Mutations in a nanobody against Ruminococcus acylphosphatase

Target, Ruminococcus acylphosphatase: MLTKRKTIRRAYRFYGRVQAVGFRWQARTAAQHYGATGWVRNEYDDSVSMEIQATADVIDEVIAAIRRGTYIRIDRMEVRELATDPEERGFRVRY

Starting nanobody, numbered sequentially rather than by an antibody scheme: QVQLVESGGGLVQAGGSLRLSCAASGSLSGIKKMGWYRQAPGKQRELVAAIYAGGILVYADSVKGRFTLSRDNAKNTVYLQMNSLKPEDTAVYYCNVKLAQDYWGQGTQVTVSS

This is the structural model for those sequences.
Amino acid sequence: MLTKRKTIRRAYRFYGRVQAVGFRWQARTAAQHYGATGWVRNEYDDSVSMEIQATADVIDEVIAAIRRGTYIRIDRMEVRELATDPEERGFRVRY
Amino acid sequence: QVQLVESGGGLVQAGGSLRLSCAASGSLSGIKKMGWYRQAPGKQRELVAAIYAGGILVYADSVKGRFTLSRDNAKNTVYLQMNSLKPEDTAVYYCNVKLAQDYWGQGTQVTVSS
Repeated sequence: MLTKRKTIRRAYRFYGRVQAVGFRWQARTAAQHYGATGWVRNEYDDSVSMEIQATADVIDEVIAAIRRGTYIRIDRMEVRELATDPEERGFRVRY
Repeated sequence: QVQLVESGGGLVQAGGSLRLSCAASGSLSGIKKMGWYRQAPGKQRELVAAIYAGGILVYADSVKGRFTLSRDNAKNTVYLQMNSLKPEDTAVYYCNVKLAQDYWGQGTQVTVSS
């Protein structure tokens, strides 16, 4: 195996029916459950921004958990790789 | 148990186009995500484009508007149409299929000359 599981950090932008539908609460709850760190914020254009730091598998589990939200509909996402922040603790809603 | 066959890479001039294909075969029940990653020398592997079960598309910011991912469900094949290619897109492109674990193709080289 050429790579190990390692902590990575990603920025996501979510588009769809993602504001006022419990997205941020679902994201925080899932991230805390799986031990991911980062933050989530509503944007002025009705999208949601998230930075999340965990292994790639954990990030996928958090996204899957968000998608299970009853009123959440994600139509598309954009992603960017970020440098990790090893001092980061917790997952927060930002405003 | 899962085999991935990539094709379509090569050498192209800046501004040009390529279309990558990845055909999946084997035990394909429960695919969660299919798509493409790339790795340039000295850089970590990065997600380029993927489609999640249910049809949600994700694109890297760096390729948004230039690359289009599509899927032929009958053939279990994903395509990456790569337009307006830049030297910065030079990398080995890997097909990825995620079930319980990730499966990877062997990689196909894309080289964009100026």

All structures and binding effects were predicted, not measured, and could be mistaken.

1. L57H/V58P/Y59S likely made a far poorer binder than the starting design, which served as the first template. In the binder's CDR2, Leu57 and Tyr59 had paired backbone to backbone with the target strand bearing Met77 and Val79, while Val58 lay against it. The mutant could not be placed reliably. Proline may have distorted this pairing, though its effect was not isolated.

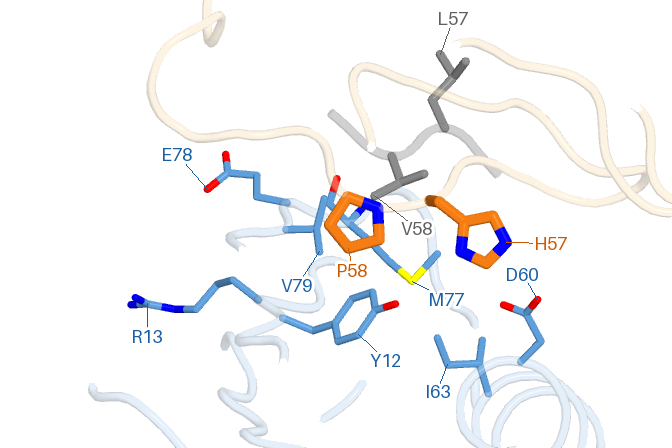
L57H and V58P overlaid on the template's pose near target Met77, Glu78 and Val79, with old side chains gray, new ones orange and target residues blue. Here and below, any dashes link polar atoms that lie close in one sampled model; only those that persist from model to model count as bonds in the text.

2. In the Y52F/I56S/K98R mutant, predicted recognition of the target was far poorer than in the template. Binder Tyr52 had rested on target Met77, and Ile56 on Arg67, Ile74 and Met77, while Lys98 in CDR3 had formed salt bridges to target Asp57 and Asp60. No dependable complex emerged, but a small polar serine would plausibly cover less of that surface than isoleucine.

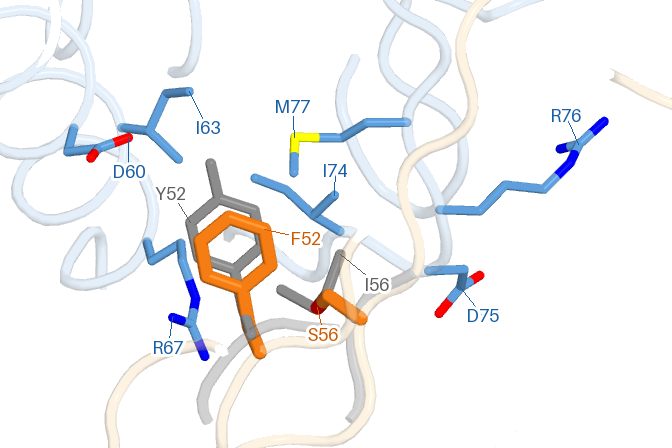
I56S and Y52F overlaid on the template's pose near target Arg67, Ile74 and Met77.

3. Y52N/V58M was evaluated next, and the result was a much looser predicted binder than the template. Both original side chains had touched target Met77. The mutant's position was uncertain; exchanging an aromatic ring for a short amide may have stripped nonpolar cover from that methionine.

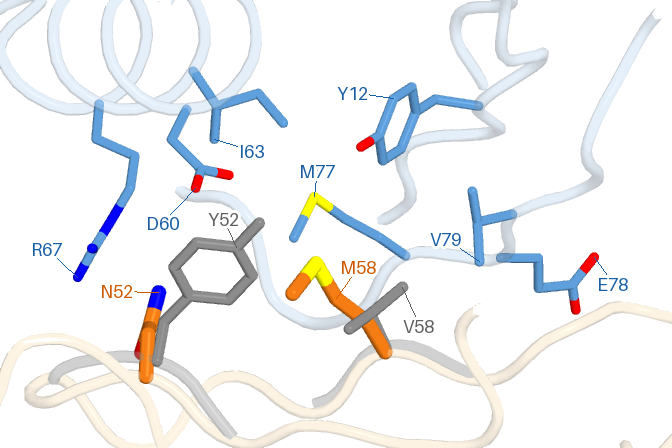
V58M and Y52N overlaid on the template's pose near target Tyr12, Met77 and Val79.

4. Predicted affinity following K32L/K33P/L57P turned out far lower. In CDR1, Lys32 had only grazed target Glu61, whereas Lys33 had formed a salt bridge with target Asp60. No convincing binding mode was found. Proline lacks an amide hydrogen and probably fitted poorly where binder Leu57 had hydrogen-bonded to the backbone of target Met77.

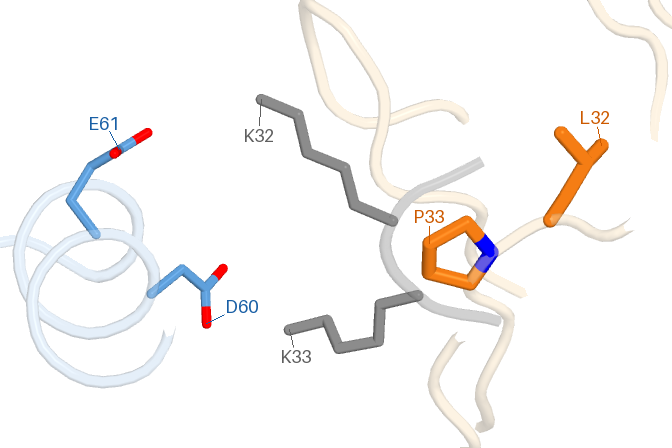
K33P and K32L overlaid on the template's pose near target Asp60 and Glu61.

5. Under V58R/K98R, modelled binding was much worse, and the orientation on the target was unresolved. Binder Val58 had sat against target Met77, Glu78 and Val79, a largely nonpolar spot that may not accept a charged arginine. The broader head of Arg98 could also have disturbed the salt bridges to target Asp57 and Asp60.

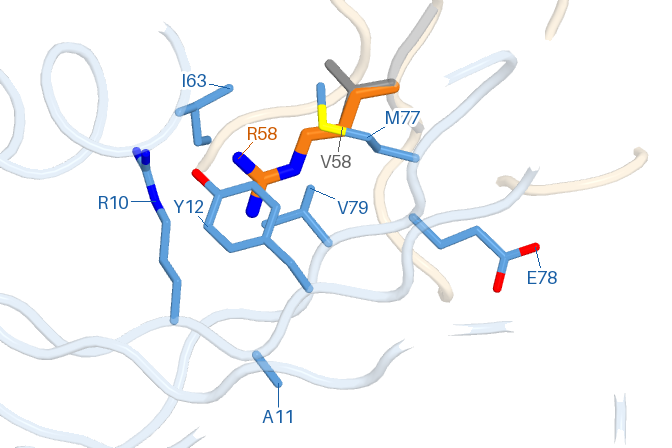
V58R overlaid on the template's pose near target Tyr12, Met77 and Val79.

6. Scoring Y52I/V58M suggested poorer binding. Binder Ile52 touched target Arg67 instead of Met77, and Met58 kept Met77 but no longer reached Glu78 or Val79. Elsewhere, binder Asp61 gained packing against target Arg80, but Lys33 lost its salt bridge to Asp60, Lys98 its packing on Asp60, and Leu47 its contact with Val79. The mutations seemed to loosen the fit beyond CDR2.

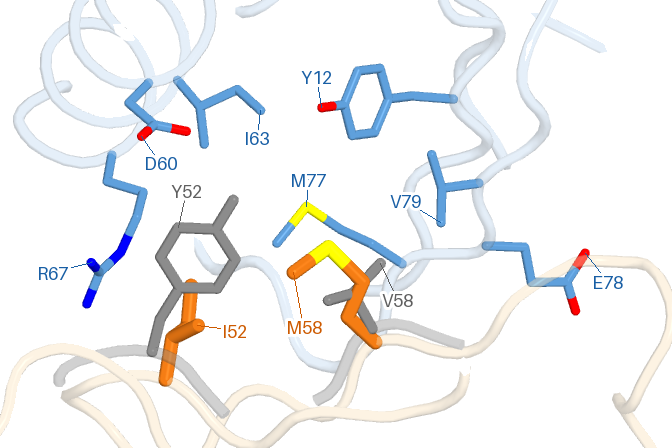
V58M and Y52I near target Arg67, Met77 and Val79.

7. A53V/L57F/V58L likely made a better binder than the template. Binder Val53 and Phe57 kept the backbone hydrogen bonds to target Arg67 and Met77, respectively. Leu58 still lay on target Met77 and Val79, and traded Glu78 for Tyr12. Its longer hydrophobic reach was a plausible source of the gain, although the mutations were not separated. This mutant became the template.

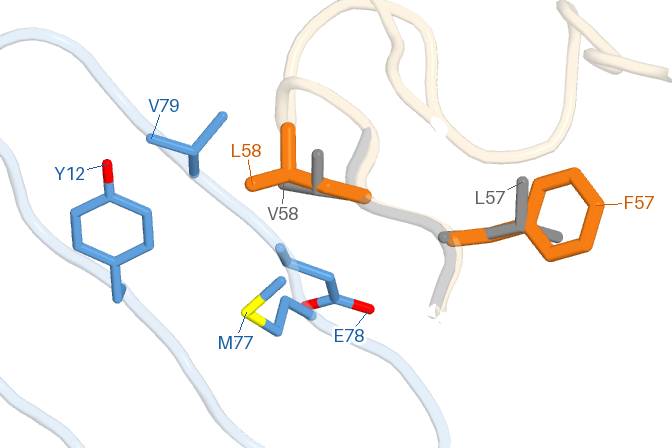
V58L and L57F near target Tyr12, Met77 and Val79.

8. In the Y59F/D102P mutant, computed recognition was far poorer than in the template. Binder Tyr59 had bonded to target Met77 and Val79 through its backbone, which phenylalanine could also do, and Asp102 had sat near the like charge of target Asp57. These contacts did not explain the loss, and the mutant gave no trustworthy complex to inspect.

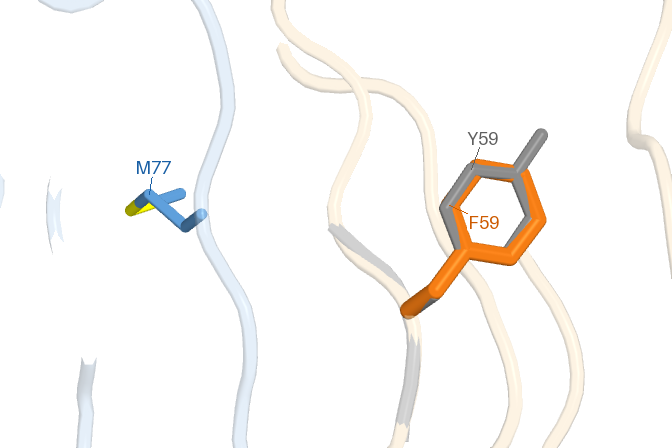
Y59F near target Met77.

9. Evaluation of Y52E/Y59R gave a much looser predicted binder than the template, with no clear placement. Both aromatic side chains became charged: one had rested on target Met77, and the other belonged to the segment paired with that strand. Glutamate was probably a poor substitute for a ring against methionine.

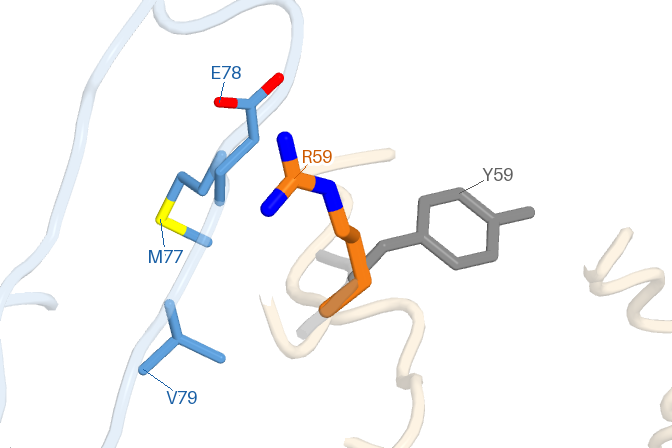
Y59R overlaid on the template's pose near target Met77, Glu78 and Val79.

10. Computed affinity following K33I/D102Y turned out higher. Binder Ile33 gave up the salt bridge to target Asp60 and simply leaned against it. In CDR3, Tyr102 removed the negative charge beside target Asp57, lay against Ala56 and Asp57, and hydrogen-bonded to Asp60 and the Ala56 backbone. Replacing repulsion with these contacts may have outweighed the lost ion pair. Both mutations entered the template.

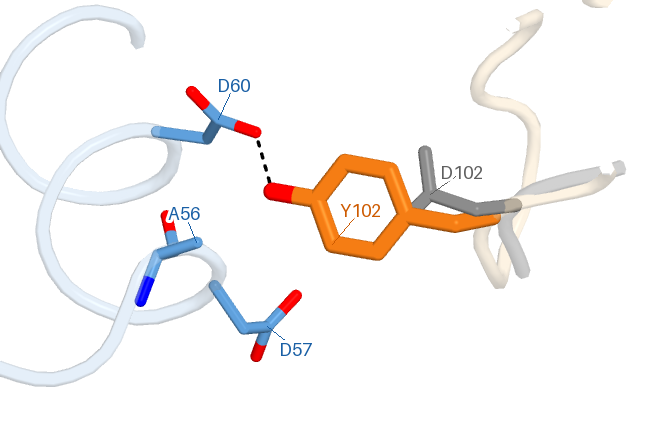
D102Y near target Ala56, Asp57 and Asp60.

11. Under V53E/I56R, binding was expected to be far worse. Binder Val53 had hydrogen-bonded to target Arg67 through its backbone, and Ile56 had nestled among target Arg67, Ile74, Arg76 and Met77. The new arrangement was uncertain, but another arginine there could have both spoiled the packing and repelled the target's arginines.

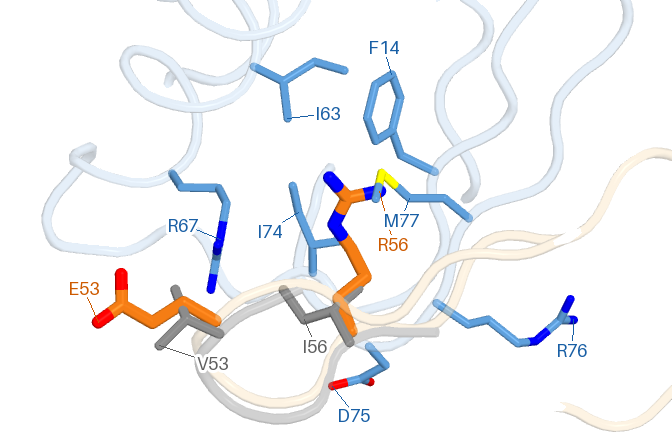
I56R and V53E overlaid on the template's pose near target Arg67, Ile74 and Arg76.

12. Scoring Y52V/F57Y suggested much poorer binding and left the geometry in doubt. Binder position 57 had engaged target Met77 through its backbone, whether as leucine or phenylalanine. Loss of the Tyr52 ring from Met77 therefore seemed the likelier cause, though a cost from Tyr57 could not be excluded.

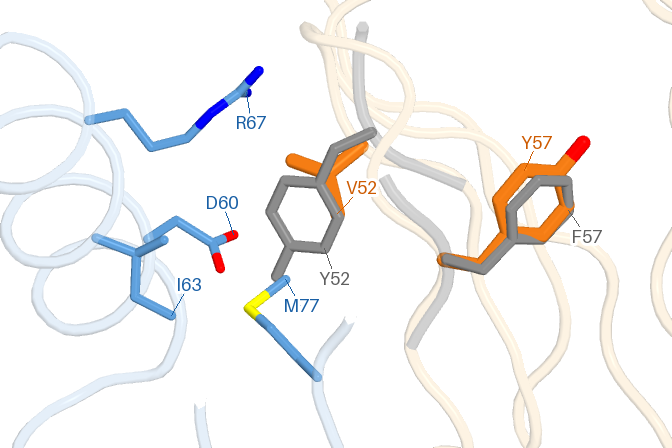
F57Y and Y52V overlaid on the template's pose near target Arg67 and Met77.

13. L58P/K98R likely made a far poorer binder than the template, and no reliable complex was obtained. Binder Leu58 had covered target Tyr12, Met77 and Val79, and Lys98 had paired with target Asp60. Proline would be expected to shrink that cover and strain the strand, while arginine kept the charge but perhaps not the fit.

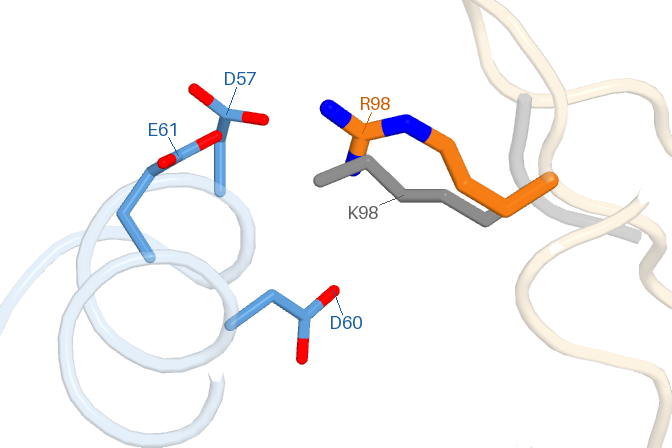
K98R overlaid on the template's pose near target Asp57, Asp60 and Glu61.

14. In the V53D/F57L mutant, predicted recognition improved over the template. Binder Asp53 retained the backbone hydrogen bond to target Arg67 and added a salt bridge to it. Position 57 returned to leucine with its backbone bond to target Met77 intact, so the new charge pair was the more evident explanation. Both mutations were carried forward.

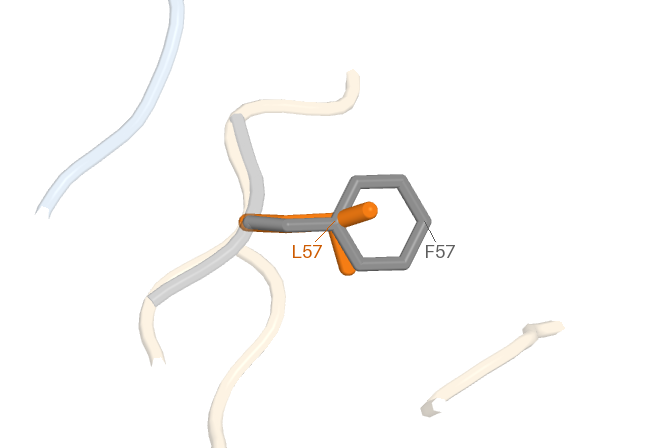
F57L, with no target residue close enough to be drawn.

15. I33N/Y52D/L58P was evaluated, and the mutant was modelled as a much looser binder than the template. Binder Ile33 had by now only brushed target Asp60, whereas Tyr52 and Leu58 had both covered target Met77. No settled orientation emerged, plausibly because that cover was removed and proline entered the paired strand.

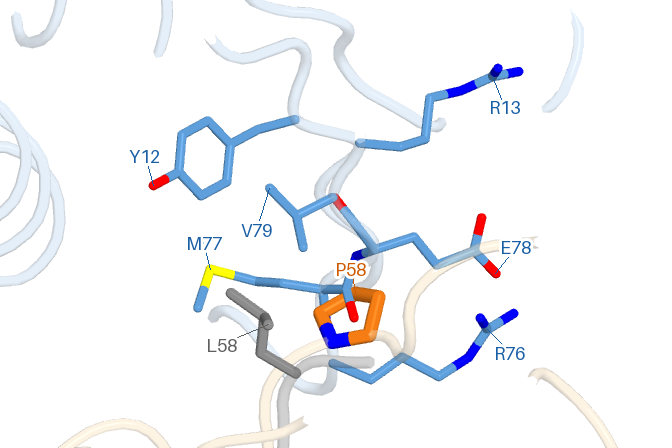
L58P overlaid on the template's pose near target Tyr12, Met77 and Val79.

16. Expected affinity following D53T/Y59S turned out far lower, and the mutant's contacts could not be assigned. Threonine lacked the charge with which binder Asp53 had paired with target Arg67. Ser59 could in principle keep the backbone bonds to target Met77 and Val79, but may have supported the strand less well than tyrosine.

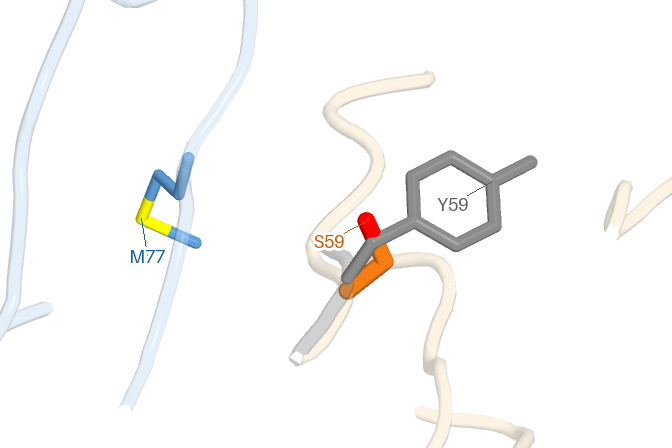
Y59S overlaid on the template's pose near target Met77.

17. Under D53G/L57Y/Y102K, predicted binding was much worse. Binder Gly53 and Tyr57 kept their backbone hydrogen bonds, but the salt bridge to target Arg67 disappeared. Binder Lys102 formed a salt bridge with target Asp57, replacing tyrosine's packing on Ala56 and Asp57 and its hydrogen bonds to their backbones and to Asp60. The new ion pair apparently did not repay these losses.

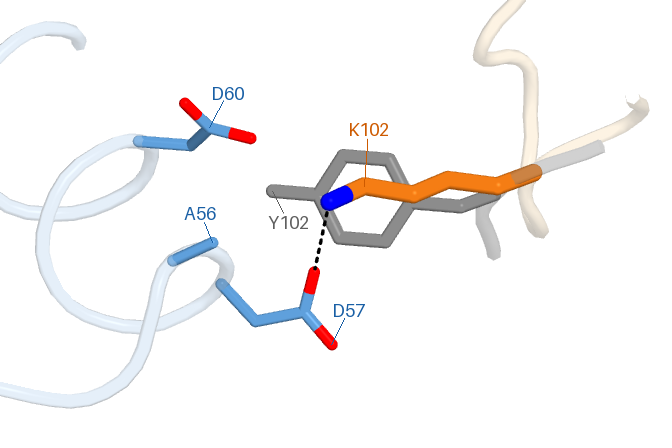
Y102K near target Ala56, Asp57 and Asp60.

The best design was mutant 14, which differed from the start by K33I/A53D/V58L/D102Y. It was predicted to bind far better than the starting nanobody, with a confidently modelled interface.

Final sequence: QVQLVESGGGLVQAGGSLRLSCAASGSLSGIKIMGWYRQAPGKQRELVAAIYDGGILLYADSVKGRFTLSRDNAKNTVYLQMNSLKPEDTAVYYCNVKLAQYYWGQGTQVTVSS

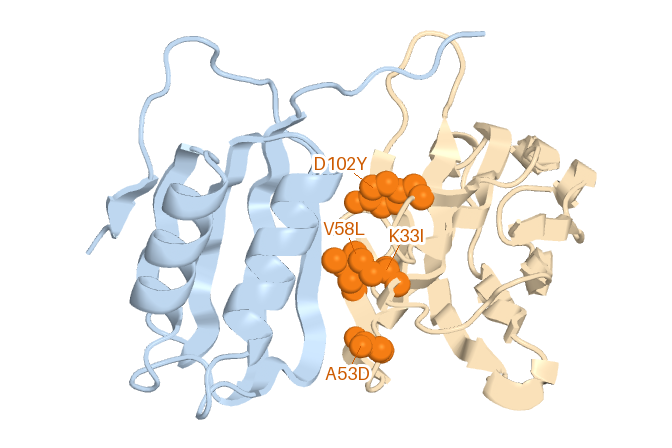
The final complex, with the target pale blue, the binder pale orange and the side chains that differ from the start as orange spheres.

The predictions favored a binder whose residues 57 to 59 paired with the backbone of target Met77 and Val79, with Tyr52, Ile56 and Leu58 providing nonpolar cover around Met77. They also favored an acidic residue at binder position 53 facing target Arg67, lysine at 98 facing Asp60 and Glu61, and tyrosine at 102 against Ala56, Asp57 and Asp60. Binder position 57 accepted leucine or phenylalanine, and position 33 did not need a charge. The unchanged framework also took part: Tyr37, Glu46 and Leu47 met the patch of target Arg10, Val79 and Glu81, while Asp61 and Lys64 formed salt bridges to target Arg80 and Glu78, respectively.

The predictions disfavored mutants with proline in the paired strand, serine or arginine at 56, arginine or methionine at 58, arginine at 98, or any tested replacement of Tyr52 or Tyr59. Every mutant combined several mutations, so these preferences at single positions remained inferences.